Target, pathogenesis-related protein 1 from Brassica: MSDGLPPLVWDGKLASYATWWANQRRYDCSMTHSTGSYGENLFWGSGSSWAPGFAVQSWVVEGSSYNYNTNSCDGSGMCGHYTQIVWRDTKRLGCASVVCENGAGVFITCNYDPPGNYVGEKPY

Starting minibinder, 63 residues: DELRYWFAYYAREGVIRLLIEAIARSRASRAQKLAQLRSVRRLRERYGADVDDELDELEEALR

Predicted complex (target, then binder):
Amino acid sequence: MSDGLPPLVWDGKLASYATWWANQRRYDCSMTHSTGSYGENLFWGSGSSWAPGFAVQSWVVEGSSYNYNTNSCDGSGMCGHYTQIVWRDTKRLGCASVVCENGAGVFITCNYDPPGNYVGEKPY
Amino acid sequence: DELRYWFAYYAREGVIRLLIEAIARSRASRAQKLAQLRSVRRLRERYGADVDDELDELEEALR
């Protein structure tokens, strides 16, 4: 038995898409979603030293505010990064990271396929 | 590579442990933490993850 969830499958096409989008954002690190049909998690941190593990932890800990019975997020935050990570139908992902120009920070994006977070549906 | 490890493997393999730790350390009320652990238990049930002892320990500490 696994002591965690089975991994998602890394997909080169999704990674290439994420790379393209991250490069579109590298001028200012703007937290702007792409217009594609993939699921998408974004991360920004000021400075140049953000490790990917911080982004993962930031997204995953949203689940500590997630209420399964009501399919809602407690407080004023969102849980959409978490629910995408654990989405029952999502099988593949690809991600990219850039260090933005002019010290604007680090931008990280992950794209997921099939997309999750359909309104009214629970992630599991 | 590094991104594949963190986002494809670690995020999924570690999600339940990270959640248990985050809930335990949060400033949420005892009742809120118990509700949050119920949500984690549902996730574990969906995927068959092997962390029931950790969930049980935290739940007992909150009662």

The site combines the target's helical surface from P52 to S65, strand residues such as C95 and I108, the N-terminal loop, and Y66, Y68 and Y124. The binder's first helix runs along the helical surface and the N-terminal loop, while its second reaches the tyrosines. All structures and binding effects here are computed estimates, which only experiments could confirm. Each candidate is made from, and compared with, the best design so far, called the parent sequence.

## Candidate 1: R4E, E13N, L43F

Binder R4 rests on target W10, E13 grazes the N-terminal loop, and L43 nestles among L5, Y82, V86 and Y124. What do R4E, E13N and L43F do together?

Prediction: Computed binding goes down sharply. E4 still meets W10 and N13 remains peripheral, but F43 misses Y82, and binder V15 and I16 leave target L5. The ring may crowd this region, though the three changes cannot be separated here.

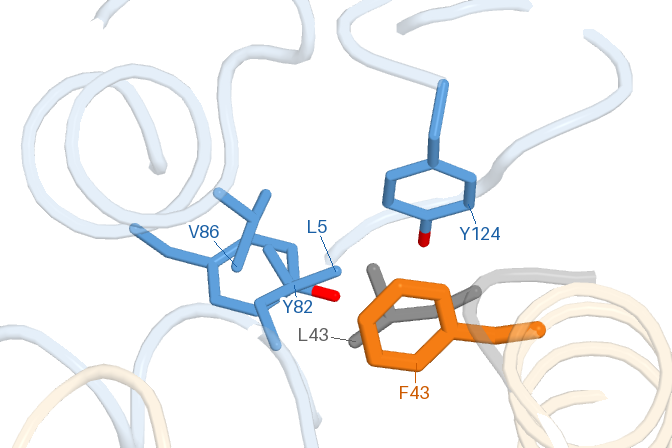
L43F near target L5, Y82, V86 and Y124, with the old side chain gray, the new one orange and target residues blue. Each close-up shows one of several predicted models, with close polar atoms joined by dashes; some don't hold up in repeat predictions, and the text doesn't count them.

## Candidate 2: L3I

Binder L3 lies against target W10, P52, A96 and S97. Does its isomer, introduced by L3I, behave differently?

Prediction: The change is predicted to be strongly deleterious. I3 trades A96 for C95, and distant contacts fade, including binder V15 with target Y82. Branching next to the backbone may fit less well and nudge the helix.

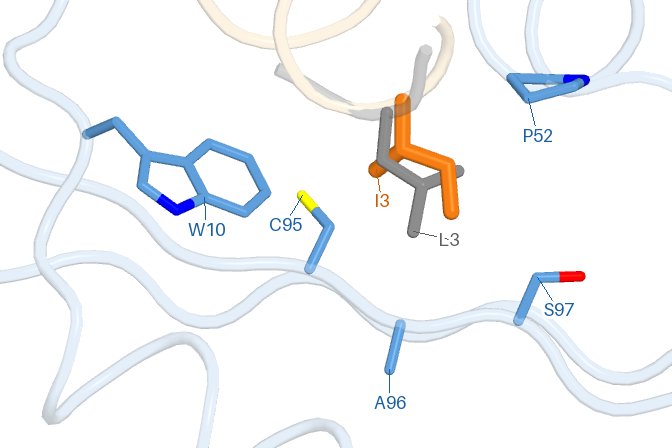
L3I with target W10, P52, C95, A96 and S97.

## Candidate 3: F7M, R12I, Y47V

Binder F7 fills a hydrophobic pocket lined by target P52, A55, V56, W59, C95, I108 and C110. R12 hydrogen-bonds to the target backbone at L5, P6 and I85, while Y47 covers L5 and P6 and bonds to the V86 backbone. How does the binder fare with F7M, R12I and Y47V?

Prediction: It underperforms badly in silico, with no reliable placement on the target. Two rings and the side-chain hydrogen-bond donors disappear at once, so no single change can be blamed.

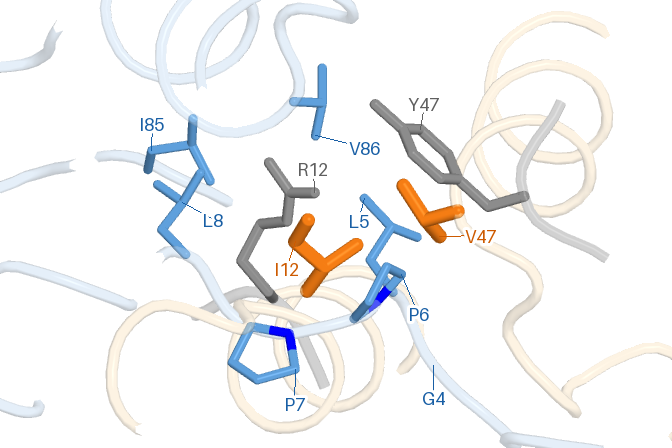
R12I and Y47V, overlaid on the parent's pose, near target L5, P6, I85 and V86.

## Candidate 4: R42H

On the second helix, binder R42 leans on target Y68 and Y124. What follows when R42H substitutes a compact ring?

Prediction: Computed binding goes up, and R42H enters the parent sequence. Histidine touches the same tyrosines. Its ring may suit these aromatic neighbors, but the contacts alone do not explain the gain.

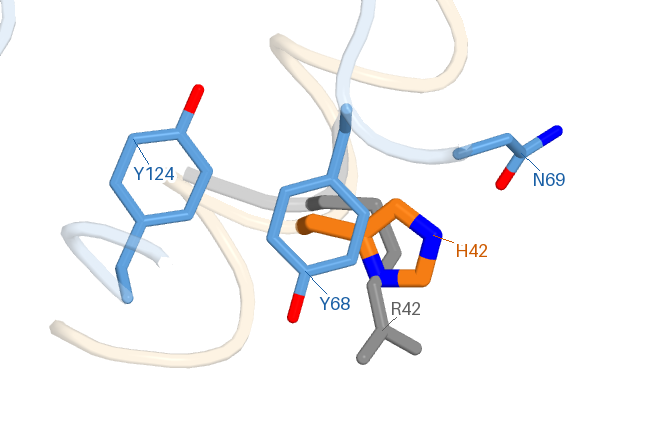
R42H beside target Y68, N69 and Y124.

## Candidate 5: F7Y

Binder F7 occupies the pocket between target V56, W59 and the strands. What is the effect of the hydroxyl added by F7Y?

Prediction: It is predicted to destabilize the complex greatly. Y7 stays in the pocket, gaining W10 and losing A55, while binder L3 comes away from A96 and S97. The hydroxyl finds no hydrogen bond, suggesting a pocket closely matched to a plain phenyl ring.

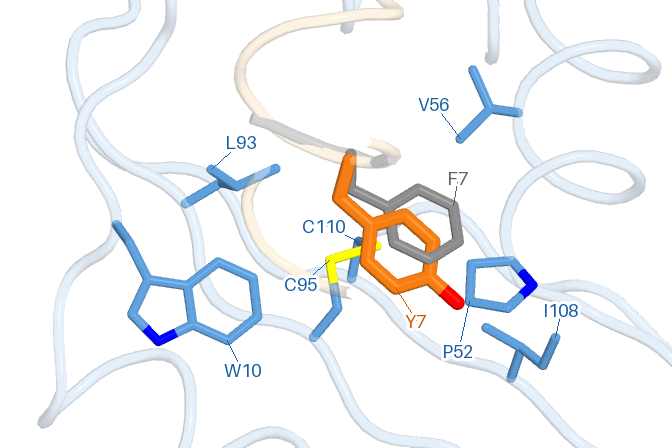
F7Y among target W10, P52, V56, C95, I108 and C110.

## Candidate 6: A8F

Binder A8 makes a backbone-to-backbone hydrogen bond with target L8. What happens when A8F enlarges the side chain?

Prediction: The candidate is a much poorer predicted binder. F8 only brushes P7 and L8, the bond is gone, and neighboring F7 loses target P52, A55 and I108. Alanine's small size probably lets the backbones approach closely.

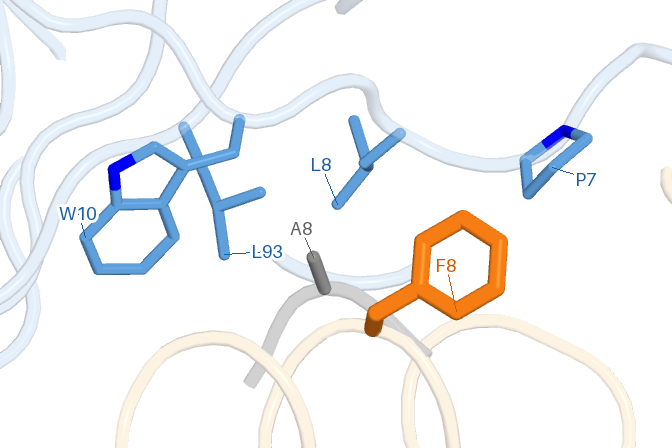
A8F near target P7, L8, W10 and L93.

## Candidate 7: I23G

Binder I23, far along the first helix, touches only target S64. How does removing its side chain with I23G play out?

Prediction: Computed binding goes down. G23 has no lasting target contact, and the binder loop at A49 to V51 loses its hold on the target's N-terminus. Glycine may both remove packing and loosen the helix.

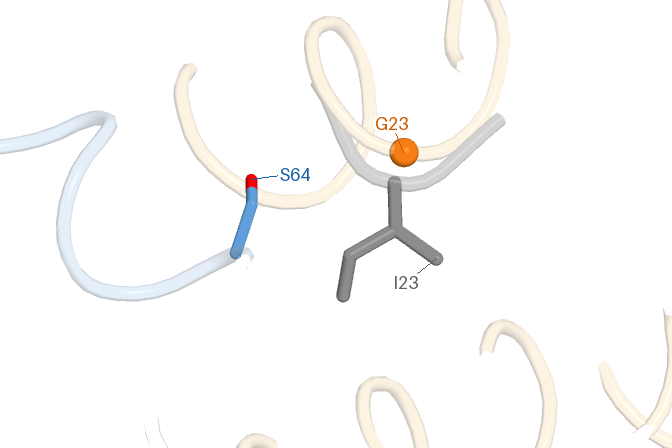
I23G opposite target S64.

## Candidate 8: F7I

The ring of binder F7 spans its pocket from target P52 to C110. How does a branched aliphatic group compare in F7I?

Prediction: It underperforms by a wide margin in silico, and no dependable bound arrangement emerges. Isoleucine is hydrophobic, but probably too short and differently shaped to replace the flat ring.

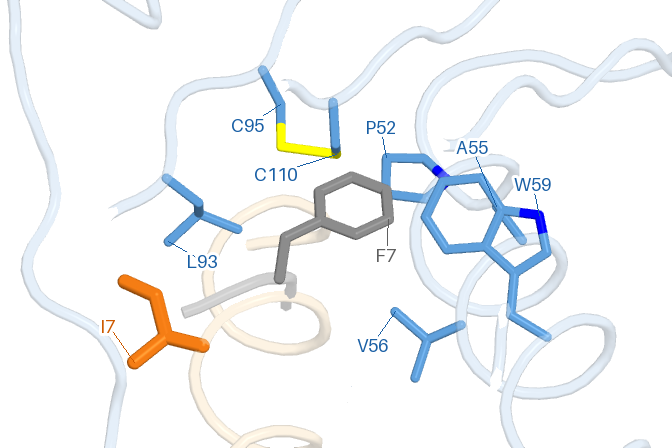
F7I, overlaid on the parent's pose, with target P52, V56, W59, C95 and C110.

## Candidate 9: R12P

Besides hydrogen-bonding to the target backbone, binder R12 lies along L5, P7, L8 and I85. What does R12P do here?

Prediction: The change is predicted to be highly deleterious. P12 merely grazes L5, the hydrogen bonds vanish, and the binder shifts, with L3 and F7 losing contacts. Proline lacks arginine's reach and donors, and probably distorts the helix too.

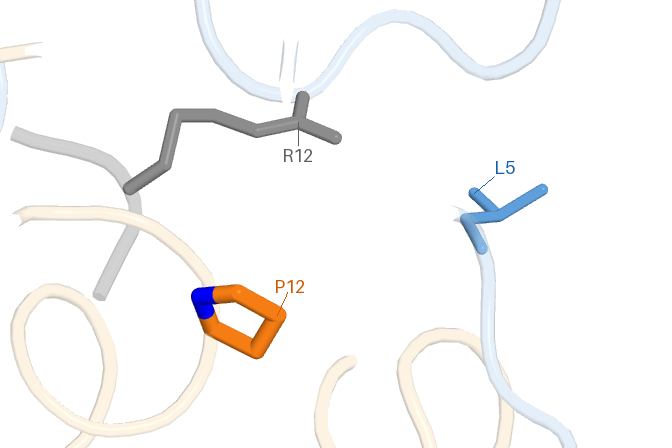
R12P near target L5, with the old binder overlaid on the new pose.

## Candidate 10: W6V, R12F, L19I

Binder W6 covers target P52 and G53, R12 engages the N-terminal loop and I85, and L19 sits against V60, G63, S64 and Y82. What comes of combining W6V, R12F and L19I?

Prediction: Computed binding falls steeply, leaving no trustworthy pose. Phenylalanine cannot supply arginine's side-chain hydrogen bonds, a deficit shared by every replacement at 12. The smaller V6 and reshaped I19 may also contribute.

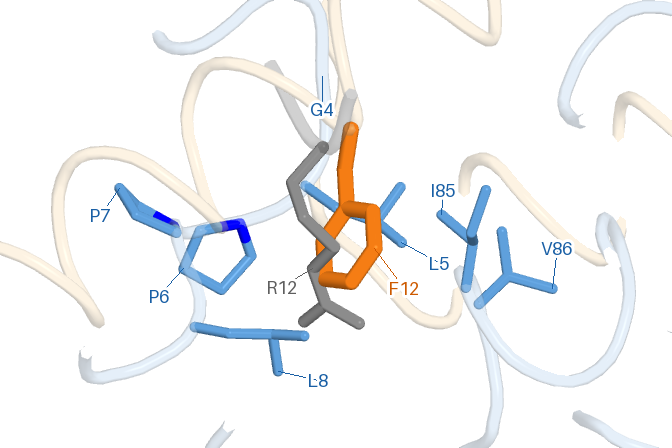
R12F, overlaid on the parent's pose, near target L5, P6, P7, L8 and I85.

## Candidate 11: R46Q

Binder R46 rests against target Y124. How does the shorter, uncharged side chain of R46Q compare?

Prediction: This is a poorer predicted binder. Q46 keeps Y124, but binder S39 loses packing with Y68, H42 with Y124, and Y47 with P6. Arginine may help seat this stretch of helix as a whole.

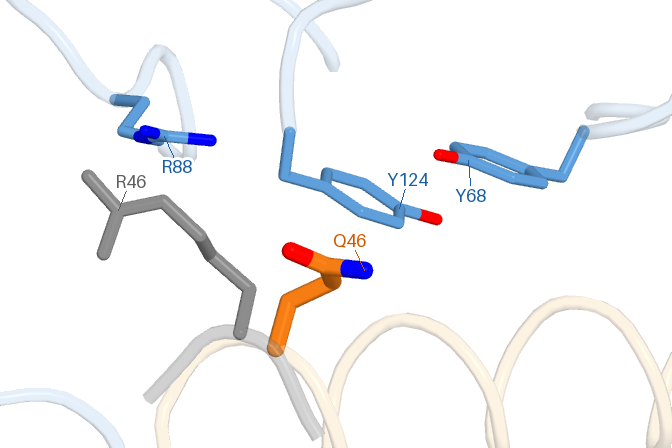
R46Q with target Y68, R88 and Y124.

## Candidate 12: F7L

Binder F7 meets target A55, V56, W59 and I108 in its pocket. Where does F7L, with its branch farther from the backbone than isoleucine's, leave the design?

Prediction: The complex is predicted to be severely destabilized, and the binder's position becomes uncertain. Taken with isoleucine and tyrosine, this suggests the pocket needs phenylalanine's particular size and shape.

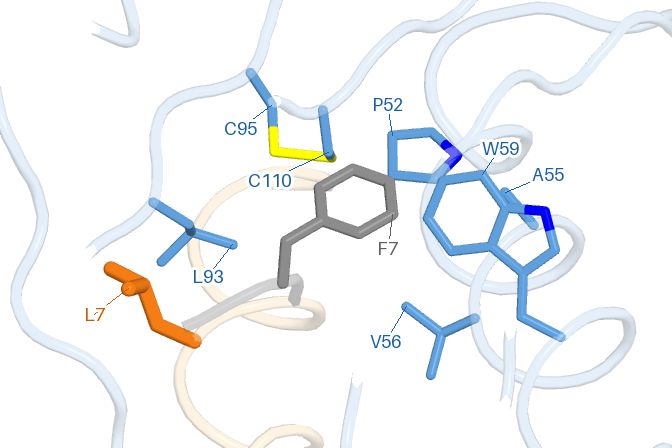
F7L, overlaid on the parent's pose, with target P52, V56, W59, C95 and C110.

## Candidate 13: Q36Y

Binder Q36 touches target S64 and hydrogen-bonds to its backbone. What does Q36Y make of this spot?

Prediction: The change is predicted to be beneficial and joins R42H in the parent sequence. Y36 gives up the backbone bond but spreads across S64, S65, Y66 and D74, hydrogen-bonding to D74. A broad ring with a polar tip seems well suited to this partly polar surface.

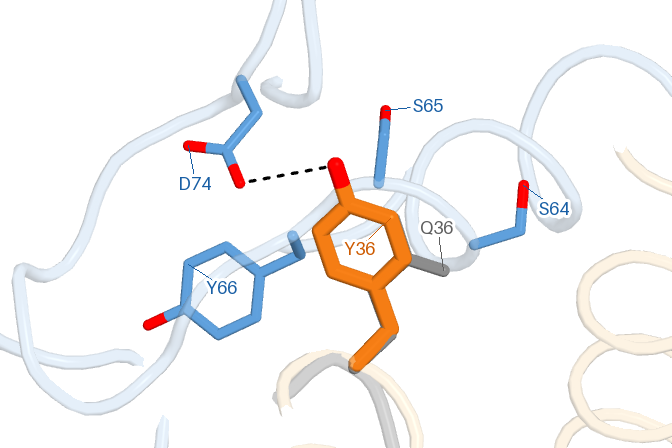
Q36Y with target S64, S65, Y66 and D74.

## Candidate 14: Y10R, H42R, R44Q

Binder Y10 touches target V56, H42 contacts Y68 and Y124, and R44 has no persistent target partner. What is the net result of Y10R, H42R and R44Q?

Prediction: The candidate outperforms its parent in silico, so all three changes carry forward, restoring arginine at 42. R42 meets the same tyrosines, neither R10 nor Q44 holds a steady contact, and binder Y47 loses its bond to target V86. These contacts do not explain the gain, and no one change can take the credit.

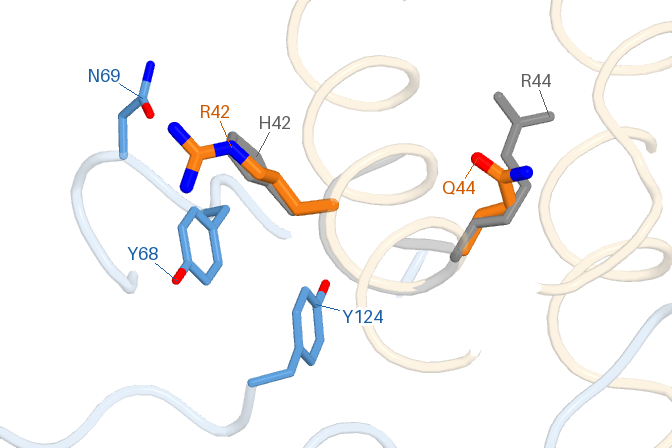
H42R and R44Q, with target Y68, N69 and Y124.

## Candidate 15: Y36L

Binder Y36 covers target S64 to Y66 and bonds to D74. How does the purely hydrophobic side chain of Y36L fare?

Prediction: Computed binding drops a long way. L36 only skims G63, S64 and Y66, and binder S39 loses its hydrogen bond to the Y66 backbone. Glutamine and tyrosine both form a hydrogen bond here, so the position probably needs polarity as well as reach.

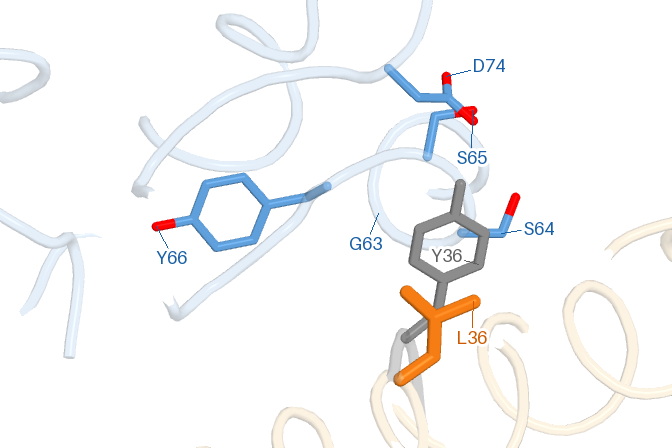
Y36L with target G63, S64, S65, Y66 and D74.

## Candidate 16: L43F

In the current parent sequence, binder L43 contacts target L5, V86 and Y124. What does L43F do on its own?

Prediction: It makes a far poorer predicted binder. F43 keeps those partners and adds D3, and new hydrogen bonds form elsewhere. However, binder R12 loses its backbone bond to L5, A11 leaves V56, and V15 leaves Y82. The larger ring probably disturbs the target's N-terminal loop, consistent with candidate 1.

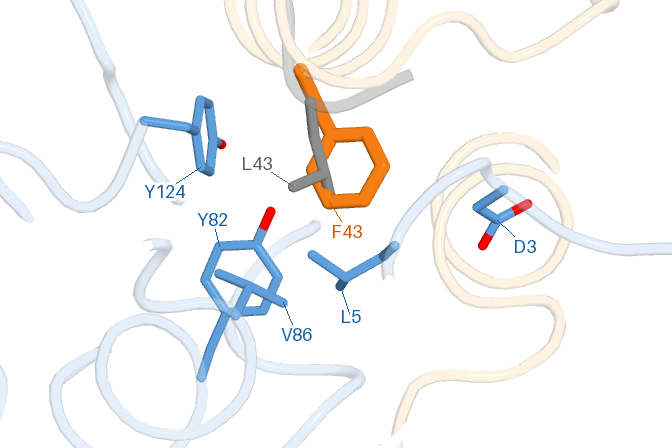
L43F with target D3, L5, Y82, V86 and Y124.

## Candidate 17: G48E

Binder G48, in the loop after the second helix, lightly brushes target M1 and S2. What does the charge brought by G48E do?

Prediction: The change is predicted to be roughly neutral and is not kept. E48 only grazes S2, although binder Y47 regains its bond to V86. The side chain probably lies too far out to matter much.

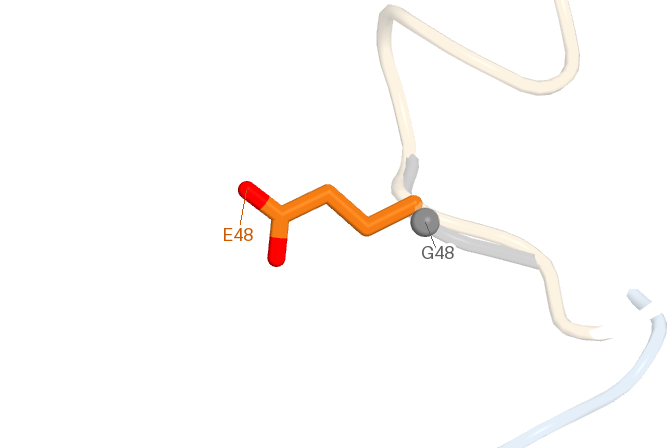
G48E, with no target residue close enough to be drawn.

## Candidate 18: I16Y

Binder I16 sits against target L5. What happens when I16Y places an aromatic ring there?

Prediction: The candidate underperforms heavily in silico, without a credible bound pose. As at position 43, a bulky ring may crowd the space around L5, though no modelled contacts are available to check this.

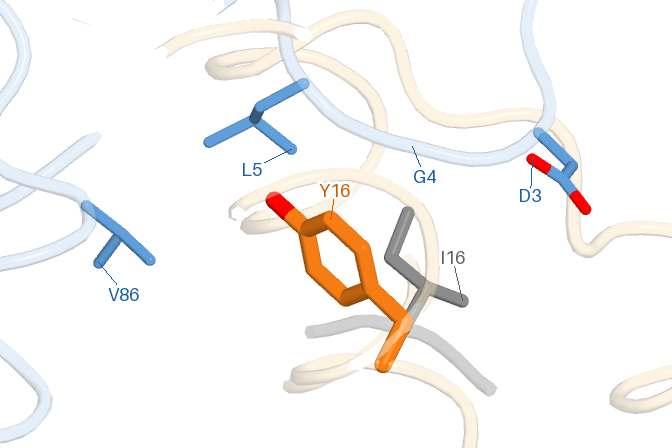
I16Y, overlaid on the parent's pose, near target D3, G4, L5 and V86.

## Candidate 19: L19D

Binder L19 lies on target V60, G63, S64 and Y82. How does this patch respond to the carboxylate of L19D?

Prediction: The change is predicted to be strongly destabilizing, and the binder has no well-defined place on the target. Aspartate likely removes hydrophobic packing while bringing a charge against a surface with no positive partner.

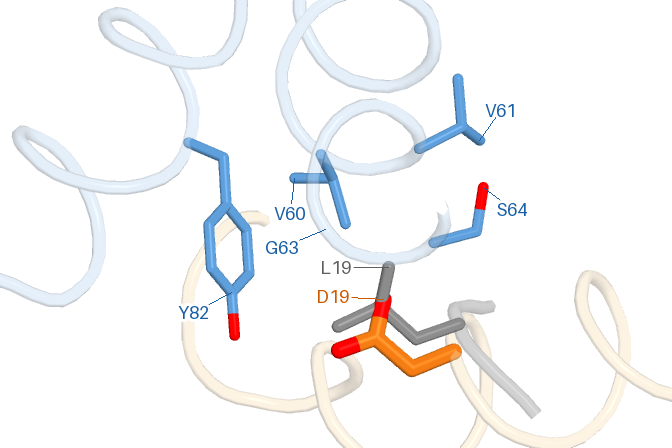
L19D with target V60, V61, G63, S64 and Y82.

## The resulting design

The best design overall is candidate 14: DELRYWFAYRAREGVIRLLIEAIARSRASRAQKLAYLRSVRRLQERYGADVDDELDELEEALR

It differs from the start by Y10R, Q36Y and R44Q, and is a far better predicted binder, with a confidently modelled interface. Of these changes, only Q36Y shows a predicted benefit in isolation.

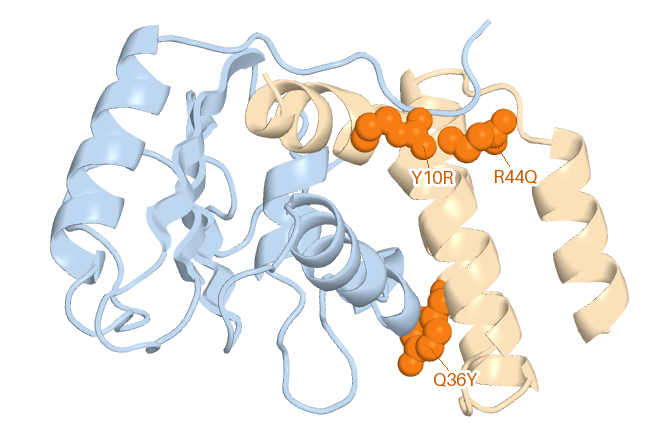
The final complex, with the target pale blue, the binder pale orange and side chains that differ from the start as orange spheres.

## What this target wants

On the binder's first helix, the predictions favor phenylalanine at 7 for the hydrophobic pocket, leucine at 3 beside it, and a small alanine at 8 where the backbones meet. They favor arginine at 12 to hydrogen-bond to the target backbone, and aliphatic packing from I16, L19 and I23.

On the second helix, they favor tyrosine at 36 reaching target D74, leucine at 43, and arginine over glutamine at 46. Position 42 accepts histidine or arginine against the target's tyrosines, with histidine ahead in the one direct comparison. Positions 10, 44 and 48 appear more permissive.

The predictions argue against reshaping residues 3 and 7, placing rings at 8, 16 or 43, and putting proline at 12, aspartate at 19, glycine at 23 or leucine at 36. Around target L5 especially, they favor compact hydrophobic side chains at 16 and 43 that leave the nearby backbone hydrogen bonds intact.